# Substitutions in a minibinder against a Clostridium symbiosum protein

The target is the phosphomevalonate dehydratase large subunit-like domain-containing protein of Clostridium symbiosum: MITDKDLQDTRERLCNEPGTIDFAMFGCPHITIRQVGIIAKVCEGRKFKVDTWLLTSSLTRELADRMGYLSIIQRAGGHIIADTCIDVPPCWKPYYGSVGVTDSPKCAYYNEIRGIKFLIRPLEEAVEAAISGKVVK

The starting design is a 77-residue minibinder: PSPLAEMWRFVLSARERGMSHYDAERAIVDRAGSPEFLERLLAEPEESVDLLFAYAEAWLQGRPADEYERRMRRALQ

Predicted starting complex, target first:
Amino acid sequence: MITDKDLQDTRERLCNEPGTIDFAMFGCPHITIRQVGIIAKVCEGRKFKVDTWLLTSSLTRELADRMGYLSIIQRAGGHIIADTCIDVPPCWKPYYGSVGVTDSPKCAYYNEIRGIKFLIRPLEEAVEAAISGKVVK
Amino acid sequence: PSPLAEMWRFVLSARERGMSHYDAERAIVDRAGSPEFLERLLAEPEESVDLLFAYAEAWLQGRPADEYERRMRRALQ
Repeated sequence: MITDKDLQDTRERLCNEPGTIDFAMFGCPHITIRQVGIIAKVCEGRKFKVDTWLLTSSLTRELADRMGYLSIIQRAGGHIIADTCIDVPPCWKPYYGSVGVTDSPKCAYYNEIRGIKFLIRPLEEAVEAAISGKVVK
Repeated sequence: PSPLAEMWRFVLSARERGMSHYDAERAIVDRAGSPEFLERLLAEPEESVDLLFAYAEAWLQGRPADEYERRMRRALQ
């Protein structure tokens, strides 16, 4: 159903648009321990201005805990949730009709039909957007 | 021996020995969950490390994992 062309079209539409965001989502697919580490390094000692969600496997969440990334992200106000997806509708309905930021074209594509507009940026820039509350050009 | 090879042996041995997913996950976290070891592991080629974790995650969640192992063996030979 979803194709490589669909993902590329979604990325091209949303990768240059700036704007104020209501939340950030990192996952779909689940992010890796490397990606969690990057997010922790960017947010260390800082605060997310918007709700910020990291979706991982149980294994990755445990490794993040052992590496100290979990505490860094939680102190910044972020959430690491194991073994769930944004495409599980009851969990994410509060964000329908809002604007988010993500690094994932798949996340953006699947949620467009739910009325969530995800602006897309590379991982580090998306994390900066979560901290500032906006995606810049 | 490389951290990647050590982890593959560790994970495949846990599965071969029939460890419960709960015990296996804890053992994997204990083996890989030190900053020094994880940093060495993540310094290996990214695609290869991603295959290891994709395999372990699939197996621990009860999903089909054999394709990741086949890709790993092809990449090593």

The site on the target is mostly helical. Ile33, Leu59, Leu63 and Met67 offer a hydrophobic surface, alongside polar Thr32, Ser57, Ser58 and Thr60 and charged Arg34, Glu62, Arg66 and Asp83. The binder faces it with helices 2, 3 and 4.

All structures and outcomes here are computed, and none comes from an assay. Each mutant carries one substitution in the binder and is compared with the reference, meaning the best design so far, initially the starting design.

## Phe53 to Leu

How would Phe53 to Leu change the interaction with the target?

Prediction: It would weaken it. From helix 4, Phe53 rests against the target's Ile33, Leu59 and Leu63, whereas leucine only grazes Ile33 and Leu63. The binder's Leu38 picks up target Leu63, but its Ile28 and Pro35 lose their packing and its Glu46 loses a salt bridge. Leucine is probably too small to cover this patch.

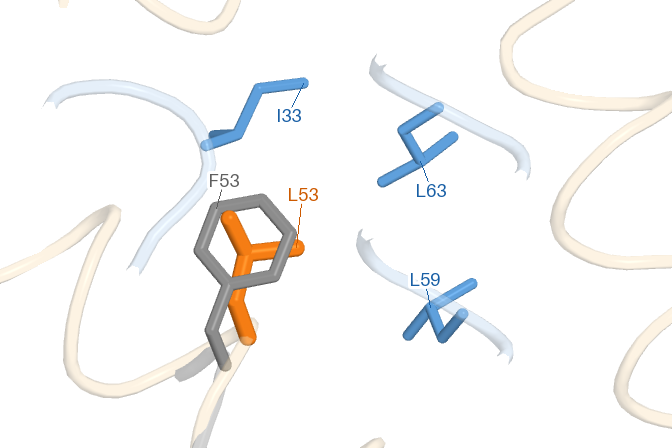
Phe53 to Leu, with the old side chain in gray, the new one in orange and target Ile33, Leu59 and Leu63 in blue. Throughout, dashed lines are the polar contacts of just the one model drawn; the text goes by what most predictions agree on, which may be fewer bonds.

## Glu25 to Gln

Does the Glu25 to Gln mutant gain or lose affinity?

Prediction: Neither; affinity is about the same, and the substitution is not kept. On helix 2, both side chains hydrogen-bond to target Ser58 and lie against Ser58 and Leu59. The amide trades a hydrogen bond to the target's Leu59 backbone for one to its Glu62, apparently an even exchange here.

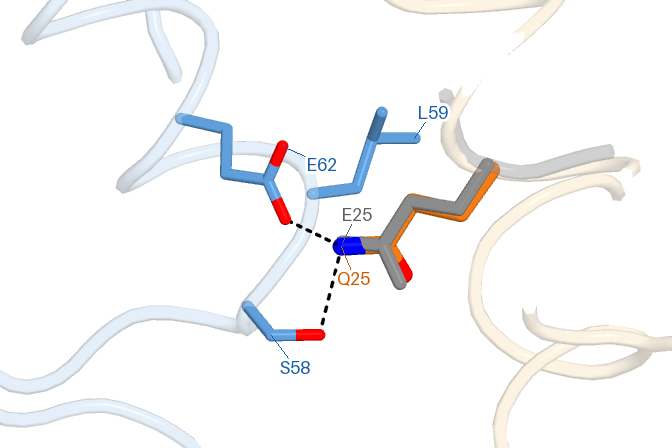
Glu25 to Gln beside target Ser58, Leu59 and Glu62.

## Leu42 to Ala

Does Leu42 to Ala hurt binding?

Prediction: Yes, it hurts binding badly. Leu42, on helix 3, hydrogen-bonds through its backbone to target Arg34. Alanine holds no lasting contact, although the binder's Asp50 now engages target Thr32. Since alanine has the same backbone, the leucine side chain may be what positions this stretch of the binder.

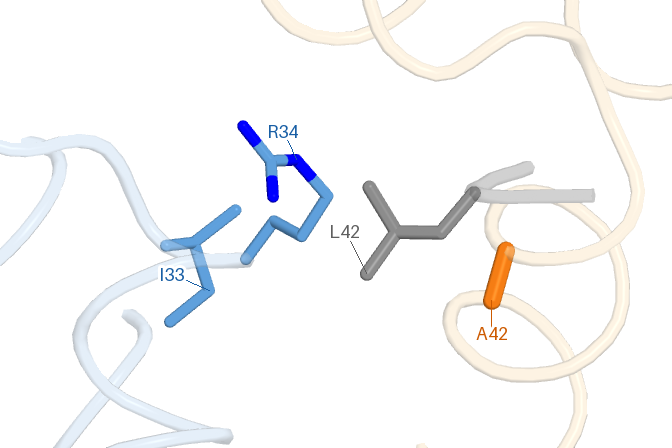
Leu42 to Ala beside target Ile33 and Arg34.

## Gln61 to Pro

Does the Gln61 to Pro mutant bind more tightly than the reference?

Prediction: No, far less tightly. Gln61, on helix 4, hydrogen-bonds to Asp83 in a target loop. The mutant cannot be placed reliably on the target, so its contacts are unknown. Proline cannot donate that bond and probably also distorts the helix.

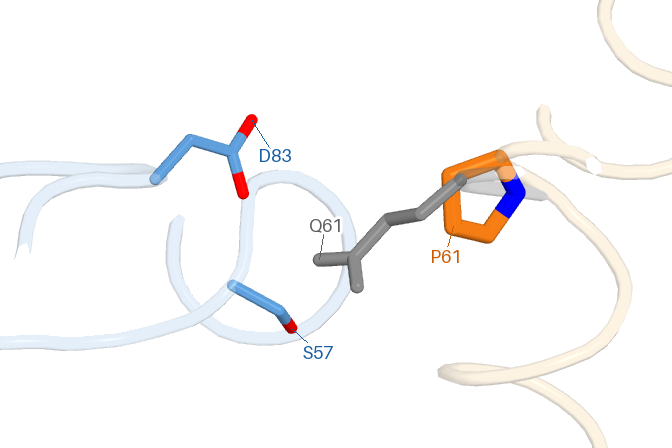
Gln61 to Pro with target Ser57 and Asp83.

## Gly33 to Gln

Should Gly33 to Gln be considered a gain-of-binding substitution?

Prediction: No, it brings a large loss of binding. Gly33 of the binder's helix 2 lies just within reach of target Leu63, Arg66 and Met67. Glutamine brushes only Arg66, while the binder's Leu38 gains contact with target Leu63. A long polar side chain may not fit here without shifting the binder.

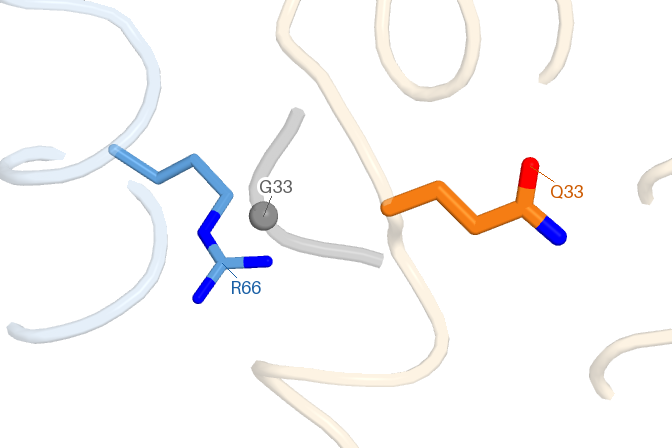
Gly33 to Gln near target Arg66, with the old binder laid onto the new pose.

## Val49 to Gln

What effect does Val49 to Gln have on affinity?

Prediction: Affinity decreases. Either residue at this helix 4 position only skims target Arg34, but the mutant loses the backbone hydrogen bond from the binder's Leu42 to that arginine. The compact, hydrophobic valine may help support that arrangement.

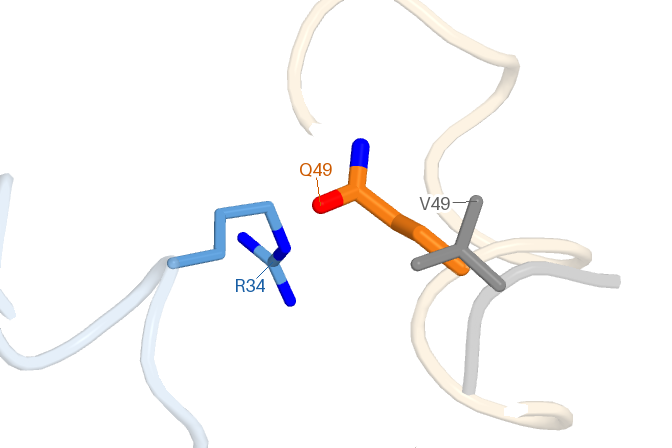
Val49 to Gln near target Arg34.

## Phe53 to Met

How would Phe53 to Met alter the interaction?

Prediction: It would weaken it. Methionine keeps the packing against target Leu59 and Leu63 but gives up Ile33. The binder's Leu38 gains target Leu63, and its Pro35 leaves target Met67. Together with the leucine mutant, this suggests that the broad aromatic ring matters beyond being hydrophobic.

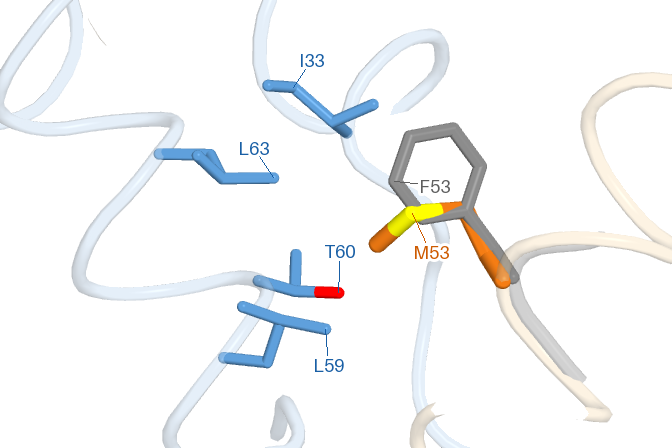
Phe53 to Met among target Ile33, Leu59, Thr60 and Leu63.

## Glu46 to Lys

Does the Glu46 to Lys mutant gain or lose affinity?

Prediction: Neither; affinity is essentially unchanged. Glu46, on helix 4, lies along target Arg34 and forms a salt bridge with it. Lysine retains only the packing. That even a charge reversal is tolerated suggests the bridge adds little, as is common for ion pairs exposed to water.

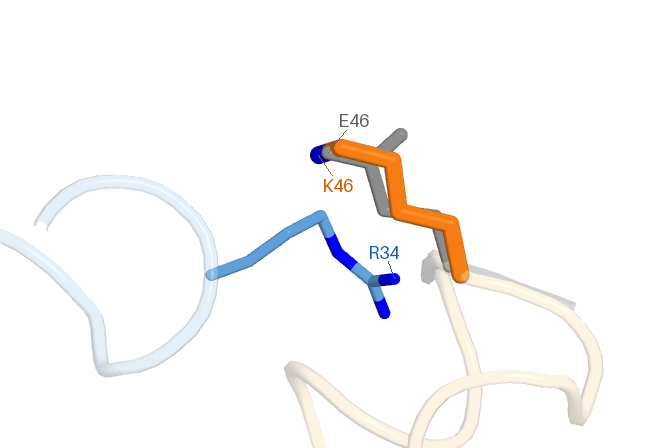
Glu46 to Lys beside target Arg34.

## Ser48 to Ala

Does Ser48 to Ala harm binding?

Prediction: No, binding stays about the same. Neither serine nor alanine at this helix 4 position makes a persistent contact with the target, so the interface seems to have no use for the hydroxyl.

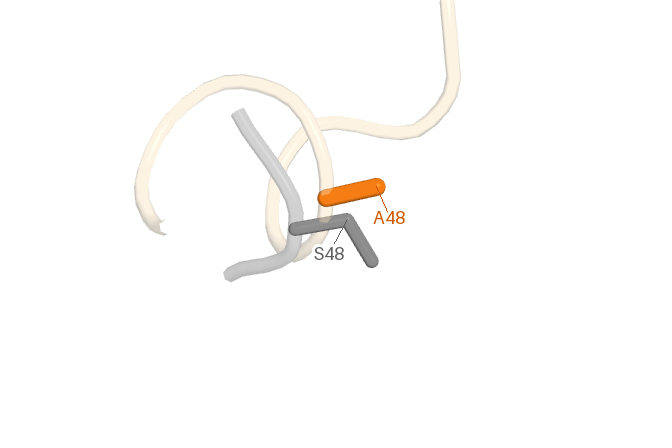
Ser48 to Ala, with no target residue close enough to be drawn.

## Glu46 to Val

Does the Glu46 to Val mutant hold the target more tightly than the reference does?

Prediction: No, about as tightly. Like lysine, valine loses the salt bridge yet stays against target Arg34. Acidic, basic and hydrophobic side chains all appear to serve here.

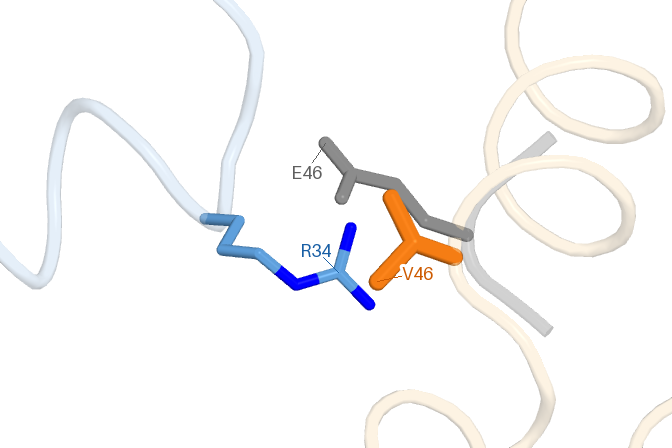
Glu46 to Val beside target Arg34.

## Glu25 to Val

Does Glu25 to Val count as a gain-of-binding substitution?

Prediction: No, it is roughly neutral. Valine gives up glutamate's hydrogen bonds and packing with target Ser58 and Leu59, and leans on target Glu62 instead. Removing a negative charge near that acidic residue may offset the loss.

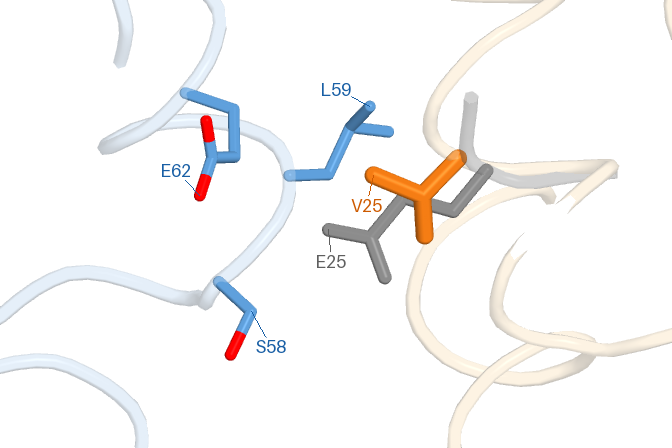
Glu25 to Val with target Ser58, Leu59 and Glu62.

## Leu60 to Met

How does Leu60 to Met affect affinity?

Prediction: Affinity decreases sharply. Leu60, on helix 4, has only a glancing contact with target Leu59. Methionine settles against it, but the binder's neighboring Gln61 loses its hydrogen bond to target Asp83. That bond may be worth more than the added packing.

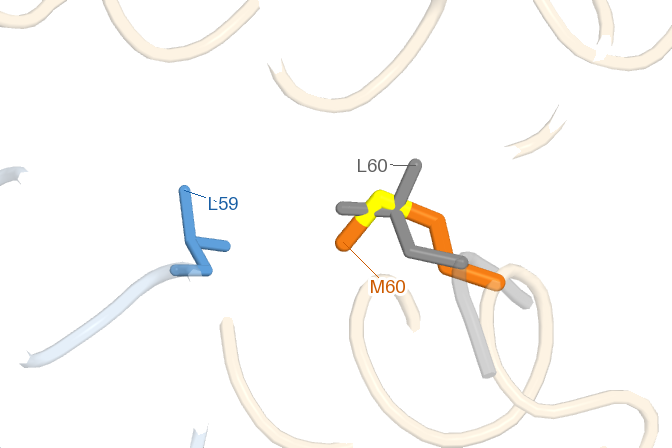
Leu60 to Met beside target Leu59.

## Gly33 to Ala

How would Gly33 to Ala change the interaction with the target?

Prediction: It would strengthen it, and this mutant becomes the reference. Where glycine only grazes the target, alanine sits against its Arg66, and the binder's Ala32 now meets target Leu63. Alanine also favors a helix more than glycine does. A methyl group plausibly fills a space too tight for glutamine.

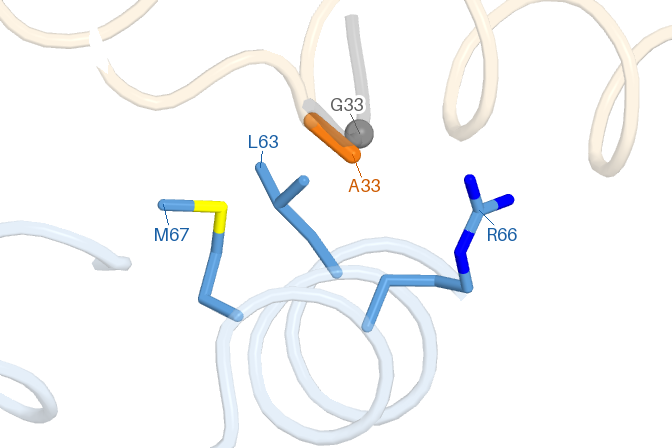
Gly33 to Ala with target Leu63, Arg66 and Met67.

## Asp50 to Ser

Does the Asp50 to Ser mutant gain or lose affinity?

Prediction: It loses affinity relative to the reference, which now carries Ala33. On helix 4, aspartate and serine alike make only marginal contact with target Thr32. The contacts do not explain this loss.

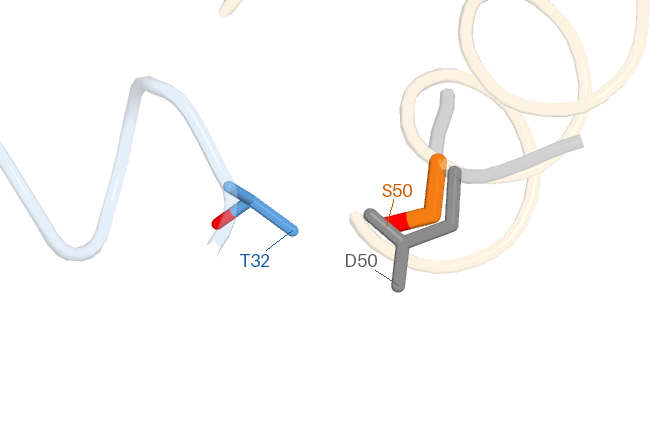
Asp50 to Ser near target Thr32.

## Glu25 to Asp

Does Glu25 to Asp hurt binding?

Prediction: Yes, it does. In this reference, Glu25 engages target Ser58 and Leu59 but sits close to the like charge of target Glu62. The shorter aspartate loses the favorable contacts and remains near that charge, so it probably bears the repulsion without compensation. The binder's Val29 and Ala32 also come away from target Leu63.

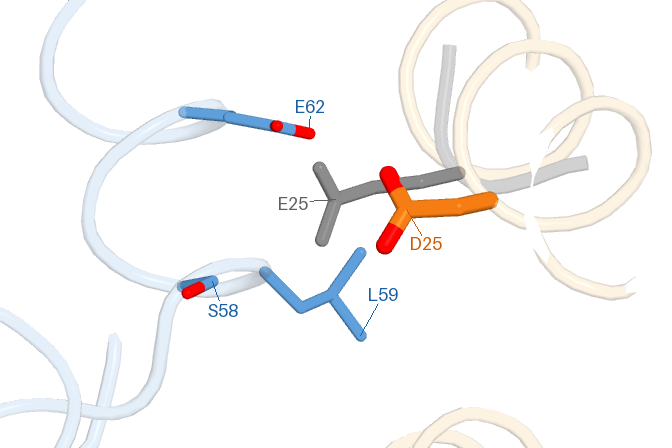
Glu25 to Asp with target Ser58, Leu59 and Glu62.

## Leu42 to Phe

Does the Leu42 to Phe mutant bind more tightly than the reference?

Prediction: No, less tightly. The ring lies against target Ile33 and Arg34, but the backbone hydrogen bond to Arg34 disappears, and the binder's Arg26 comes near the target's likewise positive Arg66. With both alanine and phenylalanine losing that bond, leucine seems to be the size that preserves it.

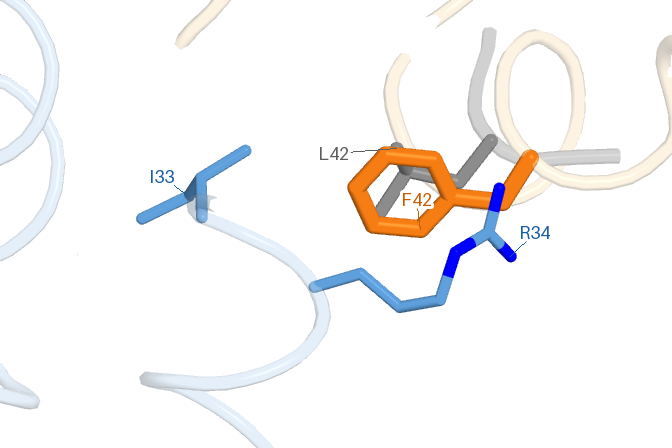
Leu42 to Phe beside target Ile33 and Arg34.

## Glu25 to Gln with Ala33 in place

Should Glu25 to Gln be considered a gain-of-binding substitution in this reference?

Prediction: Yes, it gains binding, and the mutant becomes the reference. Glutamine replaces the like-charge pairing with target Glu62 by a hydrogen bond. It keeps its packing on target Ser58 and Leu59 and its hydrogen bond to Ser58, and bonds to the backbone of Ser58 instead of Leu59. The binder's Arg26 also gains a salt bridge with target Glu62. The same substitution is neutral in the starting design, so Ala33 may seat helix 2 in a way that lets it pay off.

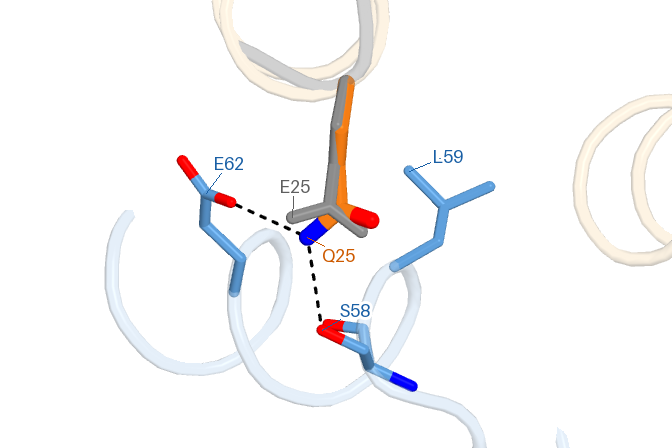
Glu25 to Gln with target Ser58, Leu59 and Glu62.

## Gly33 to Ala and Glu25 to Gln together

The best design overall carries these two substitutions and is predicted to bind far better than the starting design, with a confidently modelled interface.

Its sequence is: PSPLAEMWRFVLSARERGMSHYDAQRAIVDRAASPEFLERLLAEPEESVDLLFAYAEAWLQGRPADEYERRMRRALQ

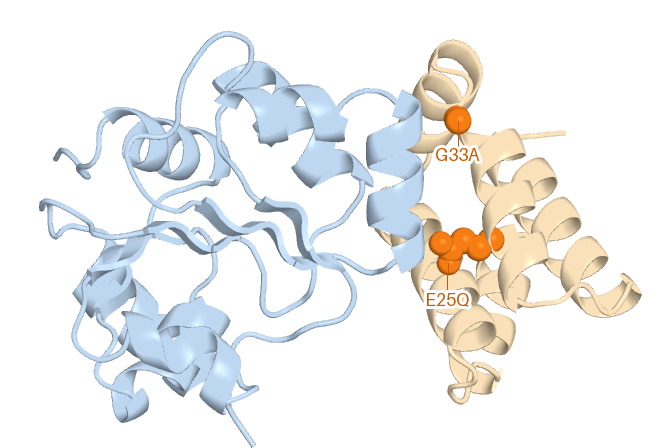
The whole final complex, with the target in pale blue, the binder in pale orange and the substituted Gln25 and Ala33 side chains as orange spheres.

## What does this target want from a binder?

The predictions favor broad hydrophobic cover of the target's Ile33, Leu59, Leu63 and Met67. The binder's Phe53 is central, with its ring preferred over leucine or methionine. Its Ile28, Val29, Ala32, Pro35 and Leu38 add to that cover, though no mutant tests them.

On helix 2, the predictions favor a small alanine at binder position 33 and, alongside it, a neutral glutamine at 25 that can hydrogen-bond to target Ser58 and Glu62. In the final model, the binder's Arg26 and Asp30 pair with the opposite charges of target Glu62 and Arg66, and its Glu57 hydrogen-bonds to target Ser57 and Thr60.

They also favor keeping the binder's Leu42 and Val49, which appear to sustain the backbone hydrogen bond to target Arg34, and its Leu60 and Gln61, which appear to sustain the bond to target Asp83. Binder Asp50 is preferred over serine for no evident reason, while positions 46 and 48 tolerate the substitutions tried.

The binder choices predicted to cost affinity include glutamine at 33 or 49, aspartate at 25, a much smaller or larger residue at 42, methionine at 60 and proline at 61. Added packing is not enough in itself: at both 42 and 60 it comes with a lost hydrogen bond and weaker predicted binding.